# A nanobody against replication factor A protein 3

The target is replication factor A protein 3 from Pucciniales, shown here as a sequence that may be one domain of the protein. The binder is a nanobody. Residues are numbered sequentially along each chain, so antibody positions may differ from standard schemes.

Target sequence: MDAPTPRINSSMLPNYIGRVVRISGKLISLQTEAVIESTDGGQITVIVAPNSLIGSDTFLEIIGKVESDNTIREMDTCNFGENYDLQLAQAVVEITNNPMFVSKQHPCFDLS

Starting nanobody sequence: QVQLVESGGGLVQSGDSLRLSCTASGRTSGIDFMGWYRQAPGKRRELVADITRDGSTAYADSVKGRFTISRDNTKDTVYLQMNSLKPEDTAVYYCNAARASNGAAYWGKGTQVTVSS

Co-folded model of the target and the binder:
Amino acid sequence: MDAPTPRINSSMLPNYIGRVVRISGKLISLQTEAVIESTDGGQITVIVAPNSLIGSDTFLEIIGKVESDNTIREMDTCNFGENYDLQLAQAVVEITNNPMFVSKQHPCFDLS
Amino acid sequence: QVQLVESGGGLVQSGDSLRLSCTASGRTSGIDFMGWYRQAPGKRRELVADITRDGSTAYADSVKGRFTISRDNTKDTVYLQMNSLKPEDTAVYYCNAARASNGAAYWGKGTQVTVSS
């Protein structure tokens, strides 16, 4: 019951509509809304929260609610600076959402 | 567990207004988002509007200026005021609640809104 908020990428958004998720990516543009490039290369529109920290760094993680198949509503943002490994972040998404590991609730991933 | 109960749906004519409400019960502390999605036959469920605990709102482009979401945290209730209804607003409207701490989402059973010409 105490599973952490899932980390996903742009291709998974349709399966998480209405849920709060974590998405790492690269900031592409920031106007009224933000656009990020997710770890799988897909673009996501971010509905920016009041007093958001988006825009201080190139790489970030958005915690937010999935609003559509390409839109997330920001709740919080963690900025990662300019040197972030998106390929490693994508590998984390793939591992933590692998049915074999998640369905077992294996100690290897729960111990961290 | 959180249960969501919608009310206020119905059959109306184009140009009419409706007000939907949704009340959450159960373990309602820690719900960060409440909102409304809708689904027309043969279409994907889509956002209509949502609202955070502190009152920040978001709307689908198709409803901006016509629909207003509000939230009464003392009653754990969210409202959707739907003005200037159009036939394309016809759908089942689902209440949604989301908990950030674990990514849990809760859904109501839905209420039918039908807008005739």
């Amino acid at each position: 019951m105490d599973a952490p908020t899932p980390r996903i990428n742009s291709s998974m958004l349709p399966n998480y509509i209405g849920r709060v998720v974590r998405i790492s990516g690269k900031l592409i543009s920031l106007q009224t809304e933000a656009v990020i490039e997710s770890t799988d290369g897909g673009q996501i529109t971010v509905i920016v929260a009041p007093n958001s920290l988006i825009g201080s760094d190139t790489f970030l993680e958005i915690i937010g609610k999935v609003e559509s198949d390409n839109t997330i509503r920001e709740m919080d943002t963690c900025n990662f600076g300019e040197n972030y490994d998106l390929q490693l972040a994508q590998a984390v998404v793939e591992i933590t959402n692998n049915p074999m590991f998640v369905s077992k609730q294996h100690p290897c991933f729960d111990l961290s | 567990q959180v249960q969501l109960v919608e009310s206020g749906g119905g059959l109306v004519q184009s140009g009419d207004s409706l007000r939907l409400s949704c009340t959450a019960s159960g373990r309602t502390s820690g719900i960060d988002f409440m909102g409304w999605y809708r689904q027309a036959p043969g279409k994907r469920r889509e956002l209509v509007a949502d609202i955070t605990r502190d009152g920040s709102t978001a709307y689908a482009d198709s409803v901006k200026g016509r629909f207003t979401i509000s939230r009464d945290n003392t009653k754990d209730t969210v409202y959707l005021q739907m003005n200037s209804l159009k036939p394309e607003d016809t759908a089942v409207y689902y209440c949604n609640a989301a908990r950030a701490s674990n990514g849990a989402a809760y859904w109501g059973k839905g209420t039918q809104v039908t807008v005739s010409s």

Every structure and every effect described below was computed by a structural model, not measured; the effects are likely, but unverified.

## CDR2 at R73

The first mutant carried one swap in CDR2, A58Y. Its predicted effect was positive, and Y58 was carried forward into the running best. In the starting design, the small A58 touched only the target's R73. Y58 kept that contact and added one with the target's I47, while the binder's Y37, in the framework, gained a hydrogen bond to E67. A likely reason is size: tyrosine's larger aromatic side chain can cover more of the target than alanine's methyl group.

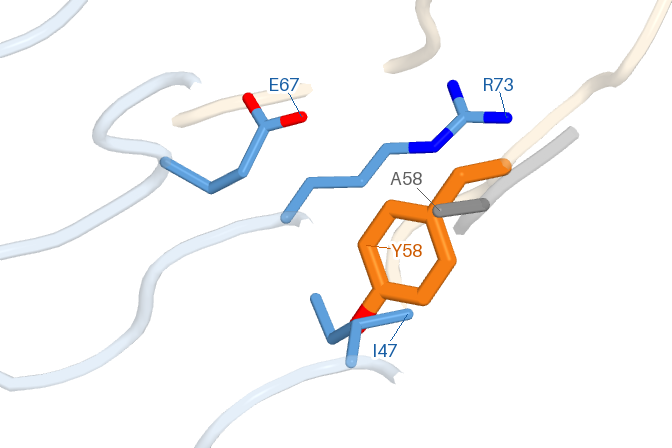
The A58Y swap, with the old side chain in gray, the new one in orange, and the target's I47, E67 and R73 in blue. Each close-up shows one of several predicted models, with close polar atoms joined by dashes; the description keeps to bonds found in a majority of the models.

## CDR1, CDR2 and CDR3 around K65, R73 and M75

The next mutant combined F33G in CDR1, I51L in CDR2 and N96M in CDR3. Predicted affinity fell steeply, and the running best stood. There, F33 rested against the target's V20, K65, R73 and M75, and N96 made hydrogen bonds to K65 and to the backbone of G18, while I51 made only marginal contact with R73. The model could not place the mutant on the target with confidence, so its new contacts cannot be read. Glycine has no side chain to replace the phenylalanine, and methionine's is a poor substitute for asparagine's polar group. Either loss may have contributed, but the swaps were not separated.

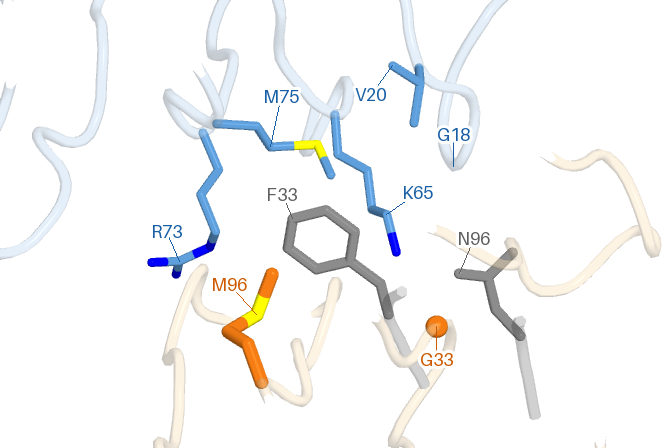
F33G and N96M, with the target's G18, V20, K65, R73 and M75.

T52D, a single swap in CDR2, came next. It left predicted affinity essentially unchanged and was not kept. T52 had only grazed the target's R73, whereas D52 formed a salt bridge with it, as opposite charges can. At the same time, the neighboring S56 lost its side-chain hydrogen bond to that same arginine. The gain and the loss probably offset each other.

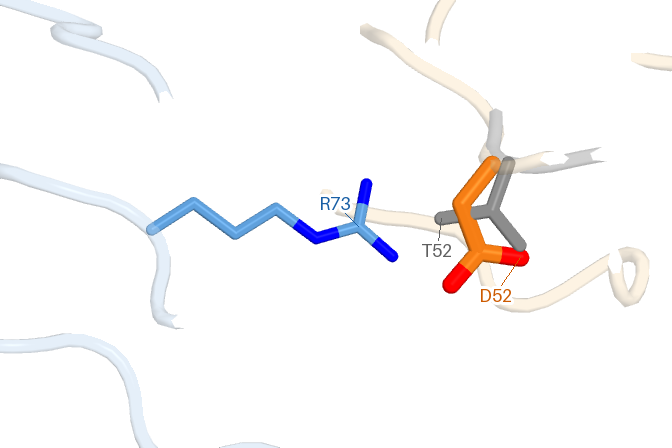
T52D beside the target's R73.

Another mutant joined D32P and F33I in CDR1 to S56R in CDR2. The combination was predicted to weaken binding severely, so the running best remained in place. P32 still touched M75, as D32 had, but I33 kept only the K65 and M75 contacts of F33, losing V20 and R73. R56 reached P50 and retained the backbone hydrogen bond to R73, yet placed its positive charge near that arginine's. Elsewhere, D50 lost its salt bridge with K65, Y58 its contact with R73, and A100 its backbone hydrogen bond to T5. Repulsion between the two arginines is one plausible factor, though three simultaneous swaps prevent a firm assignment.

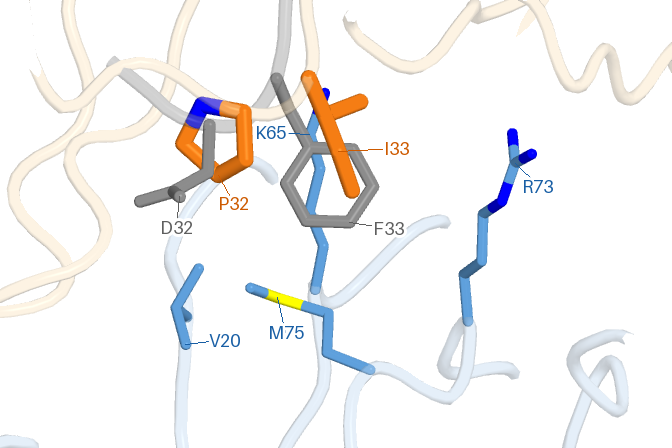
D32P and F33I, with the target's V20, K65, R73 and M75.

A further triple mutant paired S56F in CDR2 with A100N and S101M in CDR3. It was expected to hurt binding, and none of its swaps were adopted. F56 gained contact with P50 and kept the backbone hydrogen bond to R73, but the side-chain bond made by S56 was gone. N100 stayed against M75 while losing A100's contact with V20 and its backbone hydrogen bond to T5. M101 likewise lost the backbone bond that S101 had made to T5, and offered only a slight touch on M75. The lost hydrogen bonds may explain the decline, but the share of each swap is unknown.

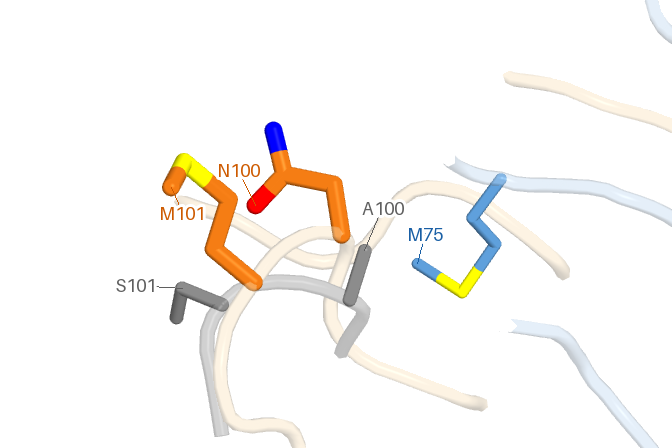
A100N and S101M near the target's M75, with the old binder laid onto the new pose.

## CDR2 and CDR1 across I47 to M75

S56W was then tried alone in CDR2. Predicted affinity barely moved, and S56 stayed in the running best. The serine had bonded to R73 through both its backbone and its side chain. W56 kept the backbone bond and spread over I47, V48, A49, P50 and R73, with D50 also gaining contacts to R73. The broad aromatic surface probably compensated for the lost polar side-chain bond without clearly exceeding it.

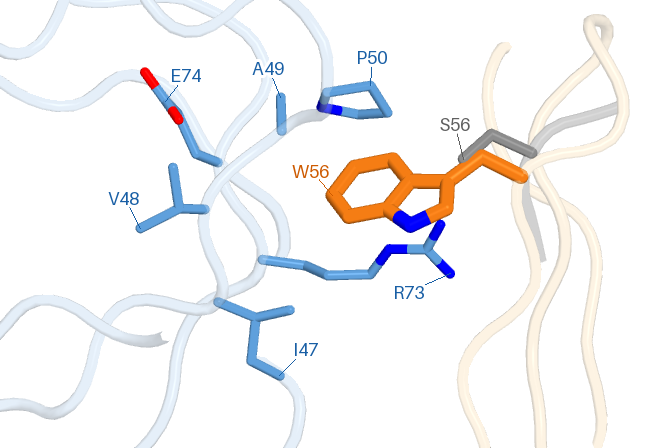
S56W over the target's I47, V48, A49, P50, R73 and E74.

The following mutant placed F33Y in CDR1 together with N96W in CDR3. The predicted effect was strongly negative, and the running best was unchanged. F33 had lain against V20, K65, R73 and M75, and N96 had bonded to K65 and the backbone of G18. Again the model found no placement it could trust, so the contacts of Y33 and W96 remain unknown. Tryptophan is much bulkier than asparagine and might not fit in its place, but the tyrosine could equally have played a part.

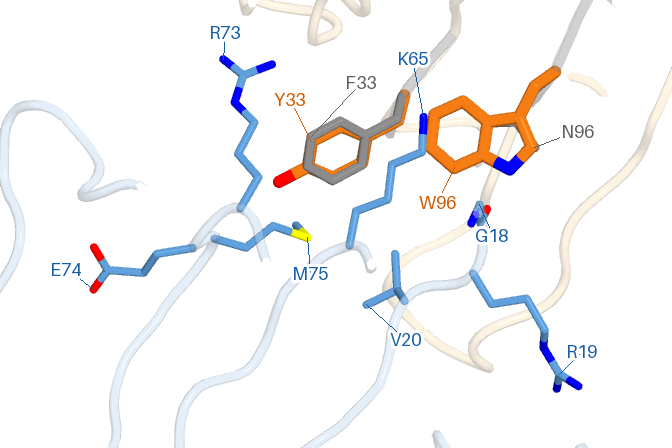
F33Y and N96W, laid onto the earlier design's pose, with the target's G18, R19, V20, K65, R73, E74 and M75.

Next, F33V in CDR1 was combined with T52D and S56W in CDR2. This mutant was predicted to strengthen binding, and V33, D52 and W56 all joined Y58 in the running best. V33 gave up F33's contact with V20 but held on to K65, R73 and M75. D52 formed its salt bridge with R73, and W56 again covered I47 through P50 as well as R73. Y37 gained a hydrogen bond to K65, although Y58 lost its R73 contact and A100 its contacts with V20 and M75. T52D and S56W had each been neutral alone, so the gain may come from V33 or from the combination; F33V was never tested by itself.

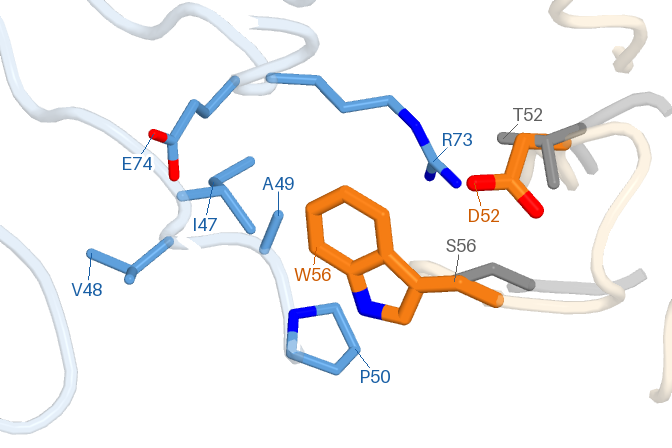
T52D and S56W, with the target's I47, V48, A49, P50, R73 and E74.

## CDR3 and CDR1 beside D2 and T5

S101F, in CDR3, was tested on this updated design. It was predicted to weaken binding, so S101 was retained. The serine's backbone had bonded to T5; F101 made only slight contact there. N102 picked up a backbone hydrogen bond to T5, but A100 lost its own, and G103 lost one to R19. The net loss of hydrogen bonds probably outweighed anything the larger aromatic ring supplied.

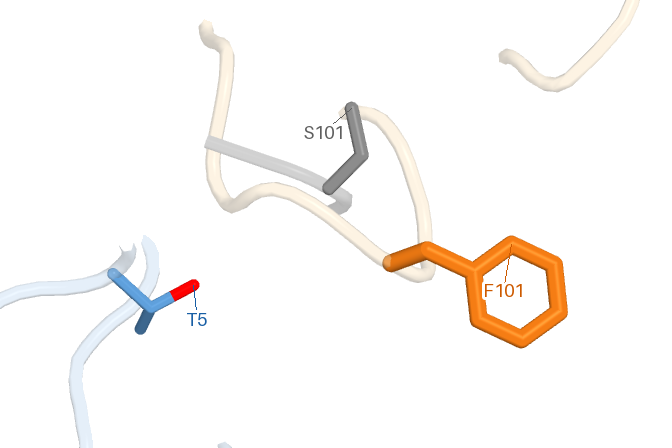
S101F beside the target's T5.

In CDR1, R27K made little difference to predicted affinity, and R27 stayed. The arginine had only brushed the target's D2, and K27 made no lasting contact with the target. Both side chains are positively charged, and with so little contact at stake, a small effect is unsurprising.

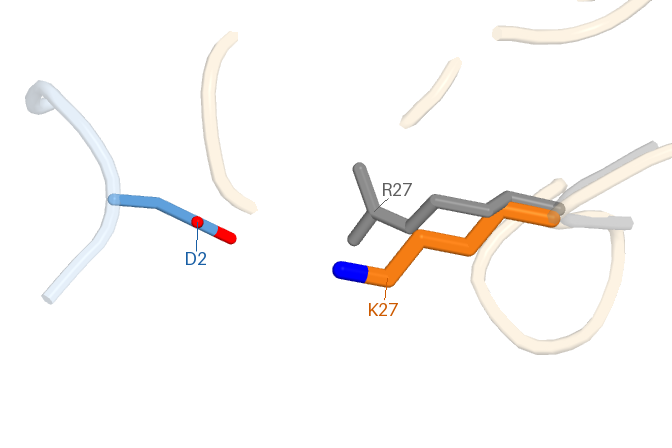
R27K near the target's D2.

The next mutant brought two acids, T57D in CDR2 and N102D in CDR3. Predicted affinity rose, and both swaps entered the running best. D57, like T57, made only marginal contact with R73. N102 had made a hydrogen bond to D2; D102 instead bonded to the backbone of A3, still touching D2 despite their matching negative charges. Nearby, the binder's R99 gained a salt bridge with D2 and S101 a side-chain hydrogen bond to it, while S101 lost its backbone bond to T5 and N96 its bond to K65. The opposite charges of R99 and D2 may have helped, but neither swap was isolated.

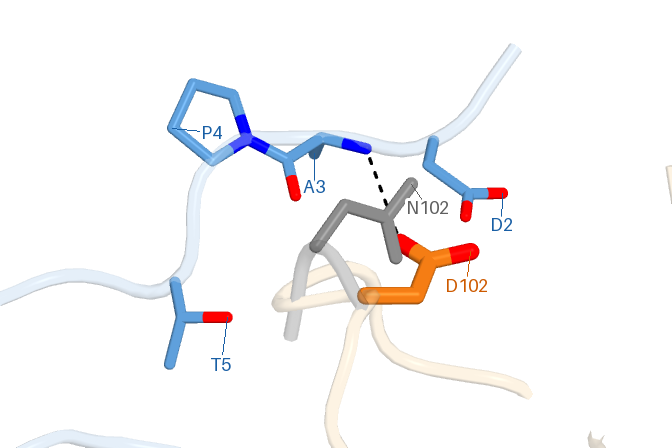
N102D beside the target's D2, A3, P4 and T5.

S29G in CDR1 was then combined with S101F in CDR3. The pair had almost no predicted effect, and neither was taken up. Residue 29 had no lasting target contact before or after. F101 exchanged S101's side-chain bond to D2 for a backbone bond to T5. R99 lost its salt bridge with D2, while Y37 and A98 gained contacts with K65. These losses and gains seem to have roughly balanced.

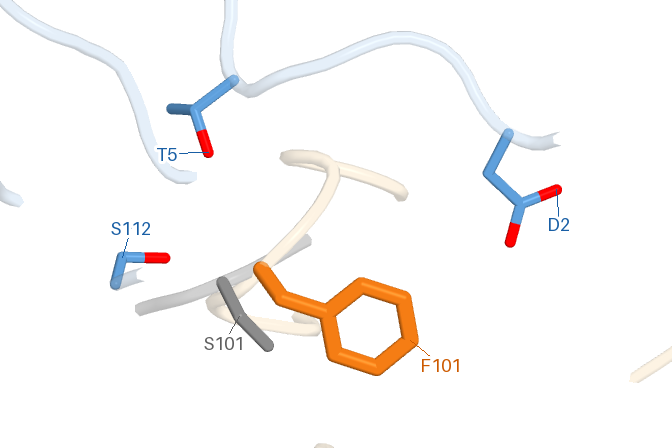
S101F, with the target's D2, T5 and S112.

## CDR2, CDR1 and CDR3 on the updated design

W56I revisited CDR2. It was expected to hurt binding, and W56 was kept. The tryptophan had covered I47, V48, A49, P50 and R73; I56 touched only P50, although the backbone hydrogen bond to R73 survived. D50 also lost its packing against R73. Isoleucine is smaller and lacks an aromatic ring, which likely explains the lost coverage.

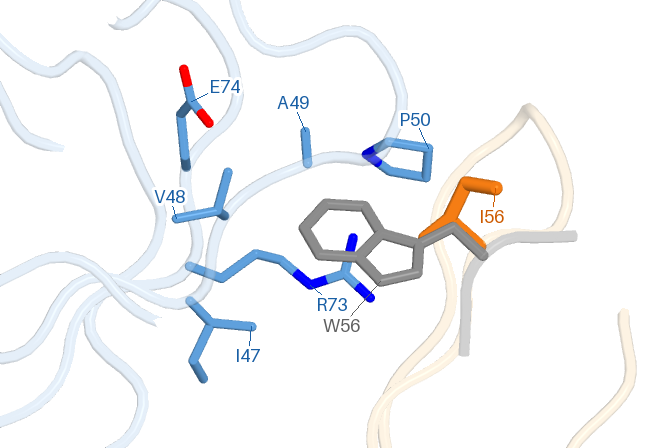
W56I, with the target's I47, V48, A49, P50, R73 and E74.

S101F was next examined without S29G. Predicted affinity again held nearly steady, and S101 remained. As in the paired mutant, the side-chain bond to D2 gave way to a backbone bond to T5, R99 lost its salt bridge with D2, and Y37 and A98 gained contacts with K65. Y37 also lost its bond to E67. The exchange appears close to even, suggesting that the R99 salt bridge is not indispensable by itself.

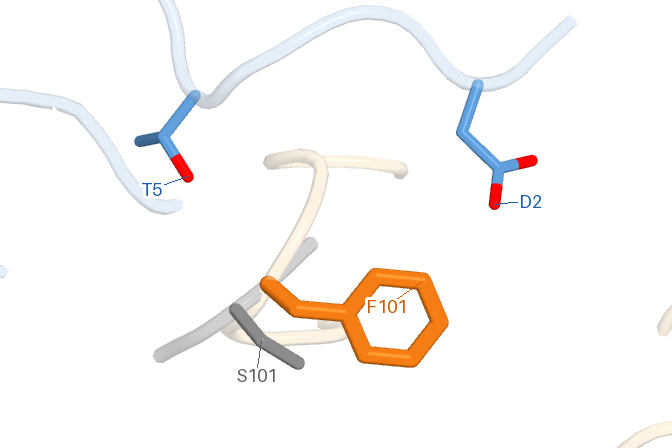
S101F, with the target's D2 and T5.

Another mutant coupled V33A in CDR1 with D102N in CDR3. Its predicted effect was negative, and V33 and D102 stayed. V33 had rested on K65, R73 and M75, whereas A33 only skimmed K65 and R73. N102 still touched D2 but lost D102's bond to the backbone of A3, and R99 again lost its salt bridge. Alanine's smaller side chain probably accounts for the reduced CDR1 contact, though the two swaps' effects cannot be separated.

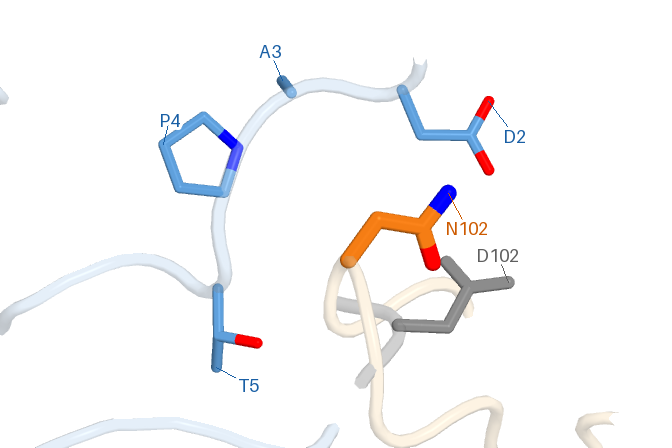
D102N, with the target's D2, A3, P4 and T5.

A105G, in CDR3, followed. The model foresaw no meaningful change in affinity, and A105 was retained. The alanine had rested against R19; G105 grazed G18 and R19. Only a methyl group was removed, so a minor effect is reasonable.

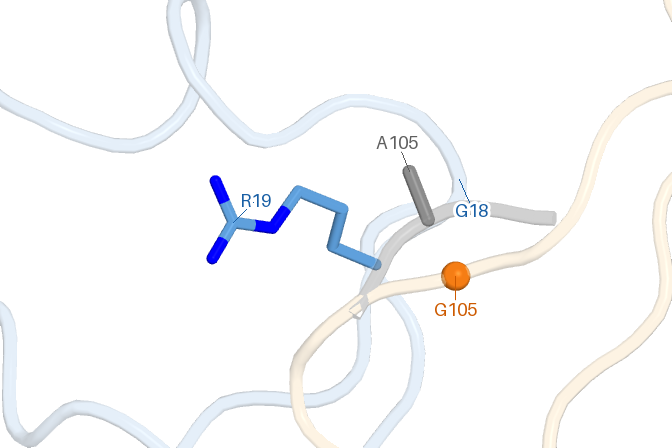
A105G beside the target's G18 and R19.

D32E in CDR1 and D50A in CDR2 were then tried together. The mutant was predicted to bind far more weakly, and the running best stood. D32 had barely met M75, but D50 had formed salt bridges with K65 and R73, despite sitting near the like-charged E67. The model offered no trustworthy placement for the mutant. Alanine cannot carry D50's negative charge, making that loss the likelier cause, though D32E was never tested alone.

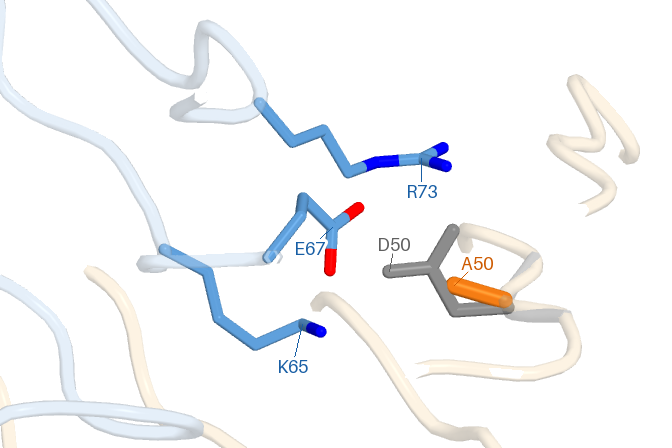
D50A, laid onto the earlier design's pose, with the target's K65, E67 and R73.

## The complete interface

The overall best was the design carrying F33V, T52D, S56W, T57D, A58Y and N102D. Its predicted affinity was far above that of the starting nanobody, and its modelled interface was confident.

Final nanobody sequence: QVQLVESGGGLVQSGDSLRLSCTASGRTSGIDVMGWYRQAPGKRRELVADIDRDGWDYYADSVKGRFTISRDNTKDTVYLQMNSLKPEDTAVYYCNAARASDGAAYWGKGTQVTVSS

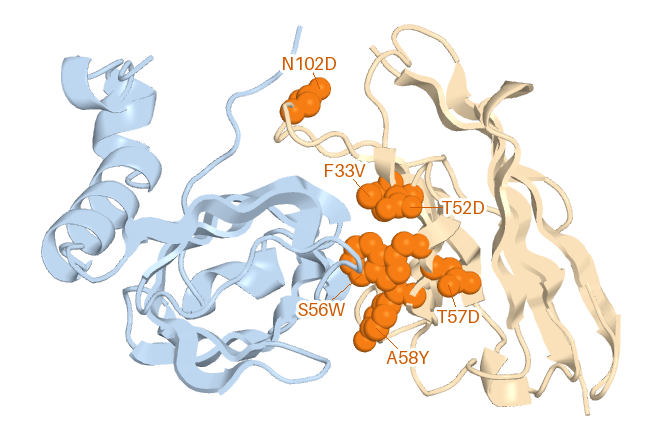
The whole final complex, with the target in pale blue, the binder in pale orange, and side chains that differ from the start as orange spheres.

## What this target wants from a binder

The predictions favor negative charge in CDR2 facing the target's K65 and R73. D50 bridges both and looks worth keeping, although its replacement was tested only alongside D32E. D52 adds a bridge to R73, but was neutral alone. Arginine at 56 put like charges together in a mutant that fared badly, so positive charge there is best avoided.

Around that charged center, the predictions favor broad aromatic cover. Y58 helped as a single swap. W56 matched serine early on, and in the later design it was clearly preferred to isoleucine.

Position 33 seems to suit a medium-sized nonpolar side chain. Valine sits in the best design, while glycine, tyrosine, isoleucine and alanine all appeared in weaker mutants, always with other swaps. Asparagine at 96, which bonds to the backbone of G18, also seems worth preserving: both mutants that replaced it, with methionine or tryptophan, lost a confident placement, but each changed position 33 too.

Near the target's N-terminus, D102 and R99 engage A3 and D2. D102 arrived with T57D, so its own value is uncertain, and losing the R99 bridge did not always cost affinity. Position 101 depends on its surroundings: phenylalanine hurt before D57 and D102 were present and was neutral afterward. Positions 27 and 105 tolerated conservative swaps, making them less promising places to seek large gains.